The target is a bacterial antibiotic biosynthesis monooxygenase, or possibly one domain of it. Its binding site spans helices, strands and adjoining loops, and the binder is a 120-residue nanobody.

Target sequence: MTGRRPVLAGLALAMLGGPAFAKEIGRVEELFPTYGLIGKMKAKPGMGPALVKILTAGAGEMPGCMAYLVAHEAKDPDAIWITELWDSKESHAASLKLPSVQEAIAKGRPMIAGFELSVETVPVIDTARN

Starting nanobody sequence: QLQLQESGPGLVKPSETLSLTCTVSGGEFLDENVFLSWIRQPPGKGLEWIGHIDYSGSTYYNPSLKNRVTISVDTSKNQFSLKLSSVTAADTAVYYCARHEFSGAFEESRGQGTLVTVSS

Predicted starting complex, target first:
């Protein structure tokens, strides 16, 4: 938004319980991420695109994951930036037990040259909506 | 809470082998999503990645150092080590051990670092 507001009207249109449902809507602020990670890794020479494919394929359906963004560094396809947002640190830790994540780790491990940056973050979402 | 501690000699003579050990405590030492890494920072310069070893024993070393680096692990002691052979003054640096937990992005646990000076 520039100009767009949070939309709660859709929930109201689907309401069945009236006042009780309205009270539940008023507590939606807990949809905010509380835990973030920003990292940069290097793939072995020429393996960046293949590693990104593996990482993005394994990222589907991770409970508690609110964002999982994988990017090549603009001038170095083997430099890979990953930004994650989670509802909790515990959800991130639990994701390591998921079969899809374990498969991605197994496939990606031989392609990794190194780890250059790892920063734990506390998300502050500016919905200036712009 | 996971802790890493470097140990080894702070002074090494030229042409000898630099040998450091890292002890990991307070958490899981190694599993299929963990890399154990060595990093260094020469005086007045940025961090330089040296290499890593994974749970299967597979290693990968910085090509600029490749023939001089050996990283090994001792799972019975929760330790991993660095040997850097044929050192020169250019190898003077603060050496850090690190544990990287790969999960898409990764988490890093890093030791406090230990200064190793190469001098006659």
């Amino acid at each position: 938004m520039t100009g767009r507001r949070p939309v709660l009207a859709g929930l109201a249109l689907a309401m069945l319980g009236g006042p009780a449902f309205a009270k539940e809507i008023g507590r939606v602020e807990e949809l905010f991420p509380t835990y973030g990670l920003i990292g940069k890794m290097k793939a072995k020479p020429g393996m960046g695109p293949a590693l990104v494919k593996i990482l993005t394929a394994g990222a589907g359906e991770m409970p508690g994951c609110m964002a999982y963004l994988v990017a090549h560094e603009a001038k170095d396809p083997d430099a890979i930036w990953i930004t994650e947002l989670w509802d909790s640190k515990e959800s991130h830790a639990a994701s390591l037990k998921l079969p899809s994540v374990q498969e991605a780790i197994a496939k990606g491990r031989p392609m990794i040259a190194g780890f250059e940056l790892s920063v734990e973050t506390v998300p502050v979402i500016d919905t200036a909506r712009n | 809470q996971l802790q890493l501690q470097e140990s080894g000699p702070g002074l090494v003579k030229p042409s000898e082998t630099l040998s450091l050990t890292c002890t990991v405590s307070g958490g899981e030492f190694l599993d299929e999503n963990v890399f154990l890494s060595w990093i260094r920072q020469p005086p007045g310069k940025g961090l330089e990645w040296i290499g890593h070893i994974d749970y299967s024993g597979s290693t990968y070393y910085n090509p600029s150092l490749k023939n001089r680096v050996t990283i090994s692990v001792d799972t019975s002691k929760n330790q991993f080590s660095l040997k850097l052979s044929s050192v020169t003054a250019a190898d003077t640096a603060v050496y850090y051990c690190a544990r990287h937990e790969f999960s898409g992005a990764f988490e890093e646990s890093r030791g406090q670092g230990t200064l190793v000076t190469v001098s006659s």

Numbering is sequential along each chain and follows no antibody scheme. On the target, the helices present His92, Leu96, Ile105 and Arg109, the strands present Leu37, Met41, Glu84, Ala113, Phe115 and Ser118, and the loops add Lys44 and Ile112. All structures, and all judgements of whether a mutation strengthens, weakens or preserves binding, are computed rather than measured. Each round mutates the best design so far, called the template.

## Round 1: N33S and Y60K

N33S with Y60K merits attention because it is predicted to impair binding severely. In the template, Asn33 of CDR1 rests against target Ile105, and Tyr60 of CDR2 against target Lys44 and Ala113. The variant cannot be placed reliably. A lysine near target Lys44 might be repelled, but the two mutations cannot be judged separately, and neither is kept.

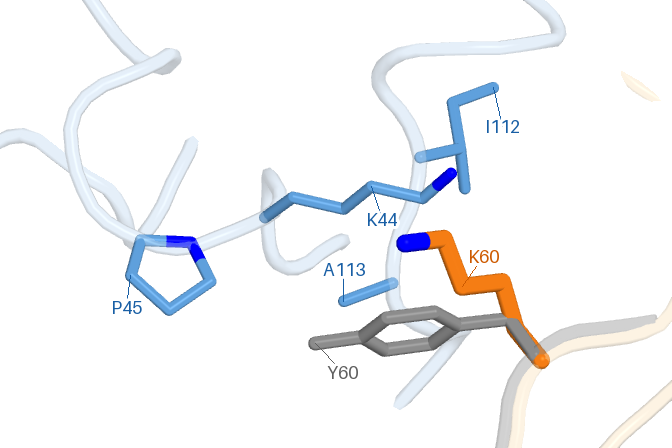
Y60K overlaid on the template pose near target Lys44 and Ala113, with the old side chain gray, the new one orange and target residues blue. These views use one predicted model apiece and draw its polar contacts as dashes; the text follows the consensus of the predictions, so the two can differ.

## Round 2: F35T

Carrying F35T, the nanobody is expected to bind far more weakly than the template. Phe35 of CDR1 lies against target Arg109, Ile112 and Phe115, whereas the threonine variant has no dependable pose. A small polar side chain probably cannot cover this largely hydrophobic patch, and Phe35 stays.

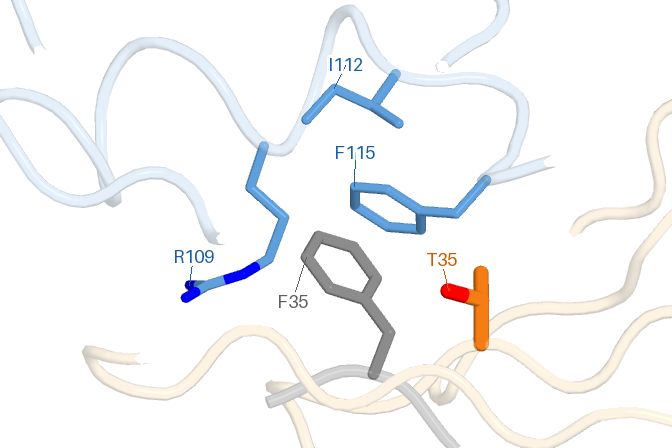
F35T beside target Arg109, Ile112 and Phe115.

## Round 3: F35Y and F102M

The computed verdict on F35Y with F102M is poorer binding. Tyr35 keeps target Arg109 and Phe115 and adds a hydrogen bond to the Arg109 backbone, but loses Ile112. In CDR3, Met102 retains the phenylalanine's contacts with target Met41, Ile105 and Ile112, while exchanging Leu55 for Phe115. Burying a hydroxyl or introducing a flexible chain could each be costly, and the pair is set aside.

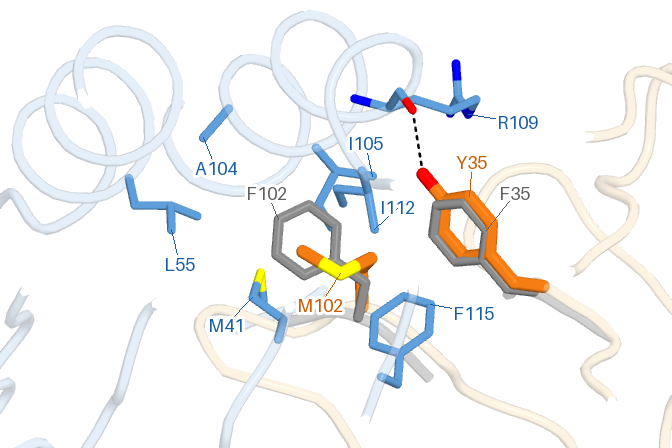
F35Y and F102M among target Met41, Leu55, Ile105, Arg109, Ile112 and Phe115.

## Round 4: A105G

Applied to the template, A105G is roughly neutral for predicted binding. Ala105 of CDR3 touches target Ile82 and Glu84, and its backbone hydrogen-bonds to Glu84. Glycine keeps the bond but loses the packing, and binder Asn33 also loses target Ile105. The methyl group thus appears to contribute little here. With no gain, the template retains alanine.

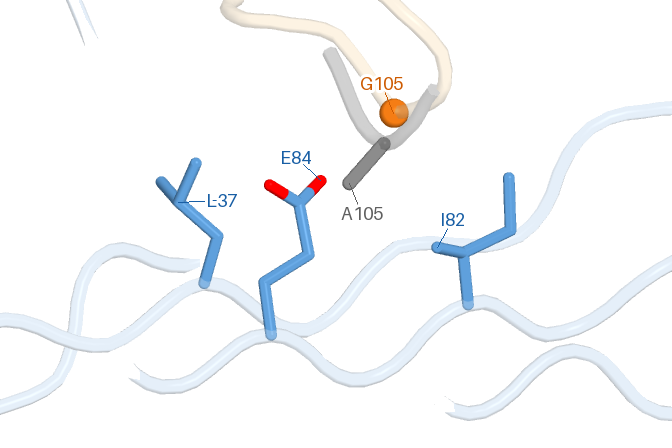
A105G near target Leu37, Ile82 and Glu84.

## Round 5: Y55N and F106L

Modelled binding by the Y55N and F106L variant trails far behind that of the template. Tyr55 of CDR2 ordinarily leans on target Arg109, while Phe106 of CDR3 spreads over target Gly39, Lys40, Met41, Phe115, Leu117 and Ser118. Without these two rings no reliable pose emerges, so the loss cannot be assigned to either. Both mutations are dropped.

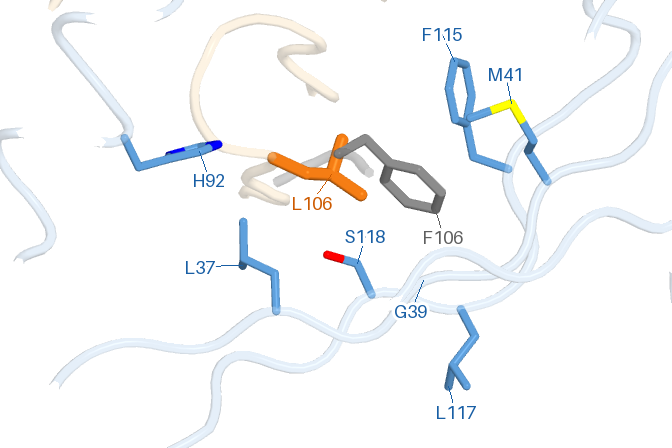
F106L overlaid on the template pose near target Gly39, Met41, Phe115 and Ser118.

## Round 6: S103G and E108Q

S103G with E108Q is of interest because it lowers predicted binding. Ser103 sits against target Leu96, whereas glycine only grazes Leu96, Val101 and Ile105. Binder residue 108 hardly reaches target Ser118 in either form. Lost packing, a looser CDR3 or the altered charge could be responsible, and the template stands.

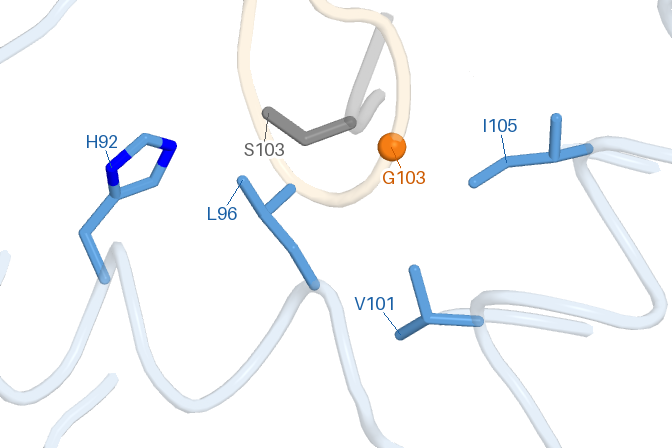
S103G near target His92, Leu96, Val101 and Ile105.

## Round 7: G104F and E108H

With G104F and E108H, the nanobody is predicted to be a weaker binder than the template. Gly104 lightly brushes target Met41, Leu55, Tyr68, Ile82 and Glu84, and Glu108 skims target Ser118. A phenyl ring may not fit in the enclosed space around the glycine, although the variant's pose is uncertain and the histidine may contribute. Neither is retained.

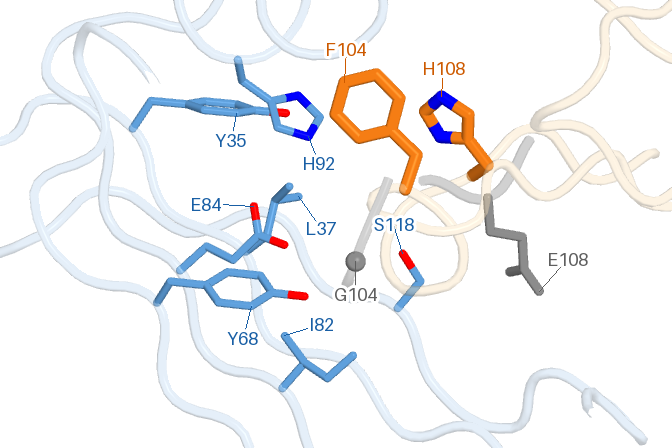
G104F and E108H overlaid on the template pose near target Tyr68, Ile82, Glu84 and Ser118.

## Round 8: F106G

Introduced into the template, F106G favors predicted binding. Glycine gives up the ring's broad packing, including that on target Met41, Phe115 and Leu117, but preserves the backbone hydrogen bond to Ser118. Binder Ala105 gains target Leu37 and Ile38, and binder His52 gains target Ile112. Despite its many contacts, the bulky side chain may have kept the loop from settling against the strands. This variant becomes the template.

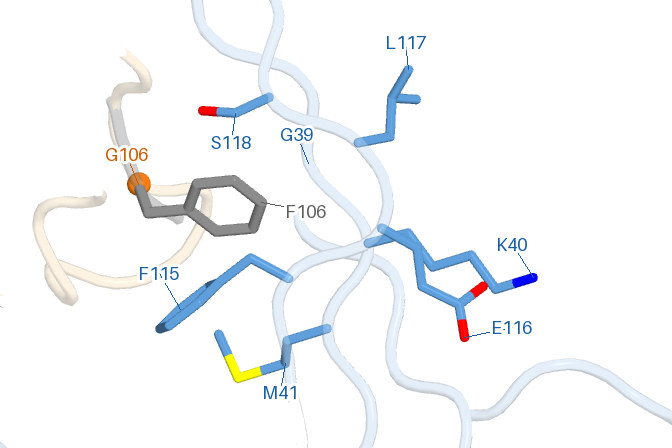
F106G beside target Gly39, Lys40, Met41, Phe115, Leu117 and Ser118.

## Round 9: N33T and Y55R

For N33T with Y55R, the computed result is weaker binding. Thr33 keeps target Ile105 and adds Leu96, but Arg55 makes no stable contact where tyrosine lay against target Arg109. Binder His52 also loses target Ile112 and Ala113. Repulsion between the two arginines is a plausible cause, though not an isolated one, and the template is unchanged.

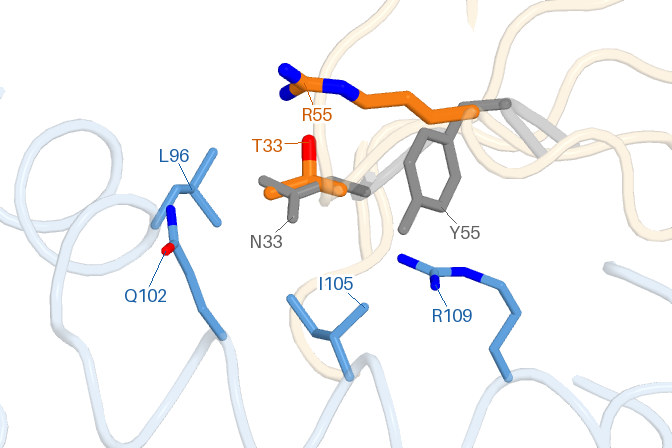
N33T and Y55R near target Leu96, Gln102, Ile105 and Arg109.

## Round 10: D31S and E107L

Predicted binding by the D31S and E107L variant surpasses that of the template. Glu107 hydrogen-bonds to target Tyr35 and touches Leu37 and His92. Leucine instead lies against target Leu37 and Glu120, with the backbone bond to Ser118 intact. Binder residue 31 has no lasting contact in either form. Removing a carboxylate near target Glu120 may help, though an indirect effect of D31S remains possible. Both are carried forward.

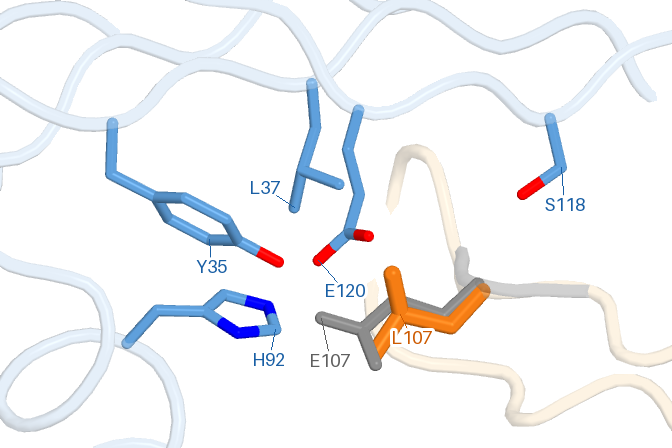
E107L among target Tyr35, Leu37, His92, Ser118 and Glu120.

## Round 11: Y60I

Y60I deserves notice because it impairs modelled binding. Isoleucine still meets target Ala113 but no longer reaches Lys44, and binder His52 loses target Ile112. The longer, flat tyrosine probably offers the lysine's aliphatic chain a better surface, and it remains in the template.

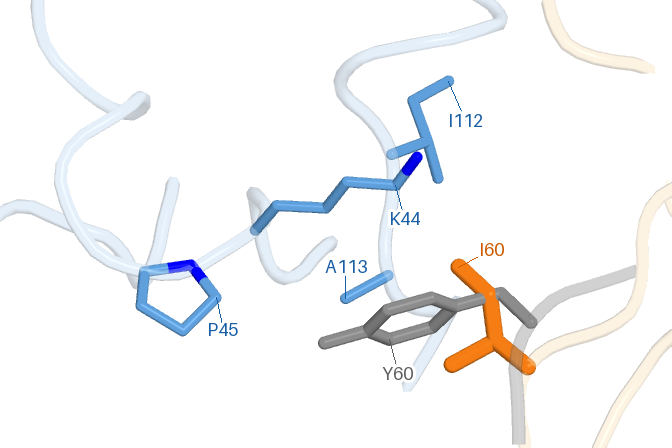
Y60I near target Lys44, Pro45, Ile112 and Ala113.

## Round 12: N33W and D54N

Bearing N33W and D54N, the nanobody is expected to bind much less well than the template. Asn33 adjoins target Ile105, and Asp54 adjoins target Arg109, its salt-bridge partner in the starting design. The variant yields no trustworthy pose, so crowding by tryptophan and loss of charge complementarity are both conjectures. The pair is discarded.

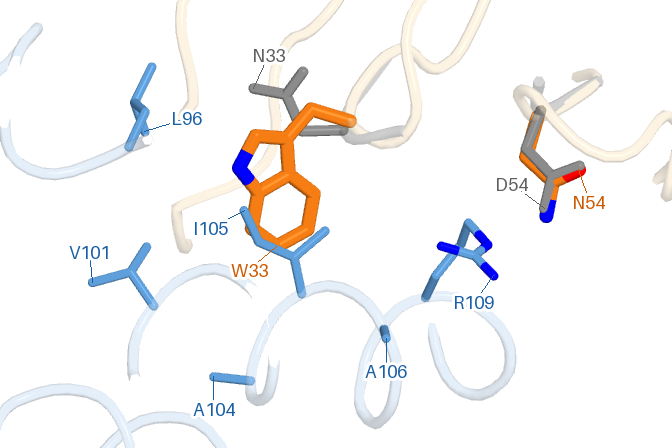
N33W and D54N overlaid on the template pose near target Leu96, Ile105 and Arg109.

## Round 13: V34Y and F102L

The net prediction for V34Y with F102L is improved binding. Tyr34 just reaches target Leu96, where valine had no stable contact. Leu102 keeps target Ile105 and Phe115 and adds Arg109, leaving Met41, Leu55, Gly108 and Ile112.

The surrounding interface also shifts. Binder Asn33 trades target Ile105 for a hydrogen bond to Gln102, and binder His52 trades target Ile112 for one to the Ala113 backbone. Binder Glu101 gains target Leu96, while binder Phe35 loses target Phe115. The benefit may lie in this reseating, and the two mutations enter the template together.

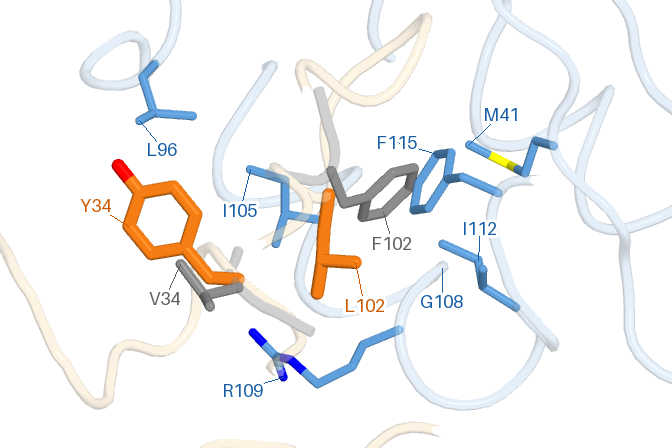
V34Y and F102L among target Met41, Leu96, Ile105, Arg109 and Phe115.

## Round 14: A105L

Applied to this template, A105L strongly disfavors predicted binding. Leucine keeps target Leu37 and Ile82 and exchanges Ile38 for Gly39, but its backbone bonds to Ser118 instead of Glu84. The bond from binder Asn33 to target Gln102 disappears, as do the contacts of binder Glu101 with target Leu96 and binder Leu107 with target His92. Since glycine is tolerated in round 4, excess bulk displacing the loop is the likely cause. Alanine stays.

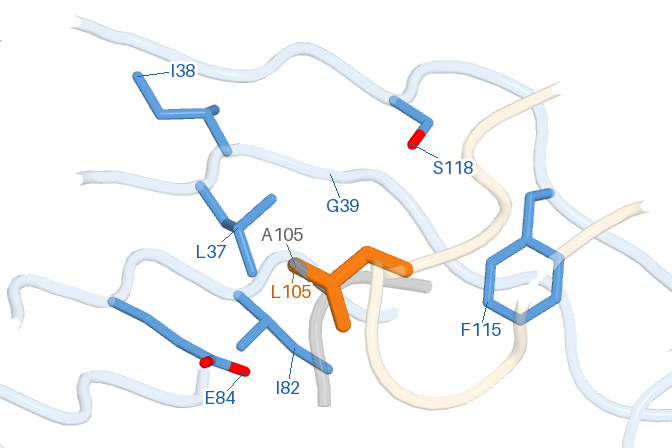
A105L among target Leu37, Ile38, Gly39, Ile82, Glu84 and Ser118.

## Round 15: L102F and G106F

Computed binding by the L102F and G106F variant falls far short of the template's. Restored Phe102 regains target Met41 and Leu55, and Phe106 again covers target Met41, Phe115 and Leu117. However, binder Asn33 loses its bond to target Gln102, and binder Glu101 leaves target Leu96. The result agrees with round 8 on position 106 without isolating position 102, and neither reversion is kept.

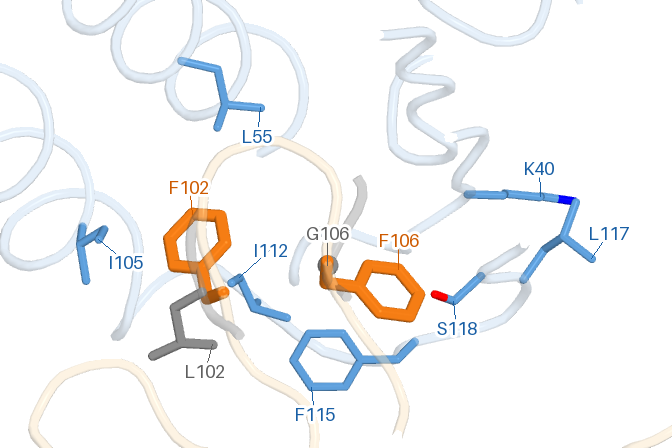
L102F and G106F near target Lys40, Leu55, Ile105, Phe115 and Leu117.

## The resulting design and its interface

The best design overall is that of round 13, which carries D31S, V34Y, F102L, F106G and E107L. It is predicted to bind far better than the starting nanobody, and its interface is modelled with confidence.

Final sequence: QLQLQESGPGLVKPSETLSLTCTVSGGEFLSENYFLSWIRQPPGKGLEWIGHIDYSGSTYYNPSLKNRVTISVDTSKNQFSLKLSSVTAADTAVYYCARHELSGAGLESRGQGTLVTVSS

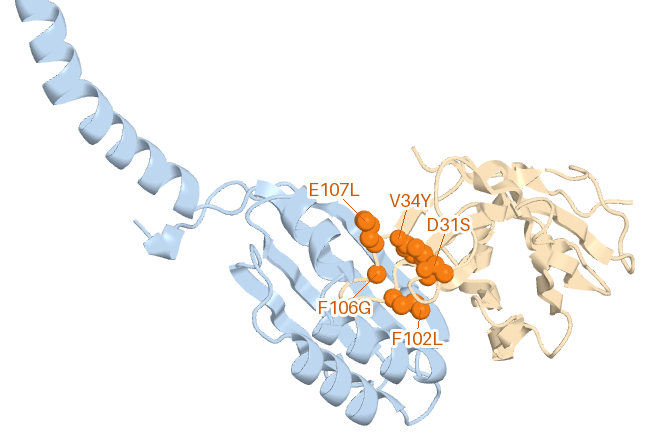
The final complex, with the target pale blue, the binder pale orange and side chains that differ from the start as orange spheres.

In CDR1 and CDR2, the predictions favor aromatic side chains: Phe35 against target Arg109 and Ile112, and Tyr60 against target Lys44 and Ala113. Paired mutations suggest, less firmly, keeping Asp54 and Tyr55 beside target Arg109 and Asn33 within reach of target Gln102. They also argue against positive charge at binder positions 55 and 60.

In CDR3, the predictions favor a slim loop whose backbone hydrogen-bonds to target Glu84 and Ser118, with alanine or glycine at position 105 and glycine at 106. Leucines at 102 and 107 supply the flanking hydrophobic contacts, although each is supported only alongside a second mutation. Large side chains are best avoided at binder positions 105 and 106, and probably 104, even where they would touch more of the target.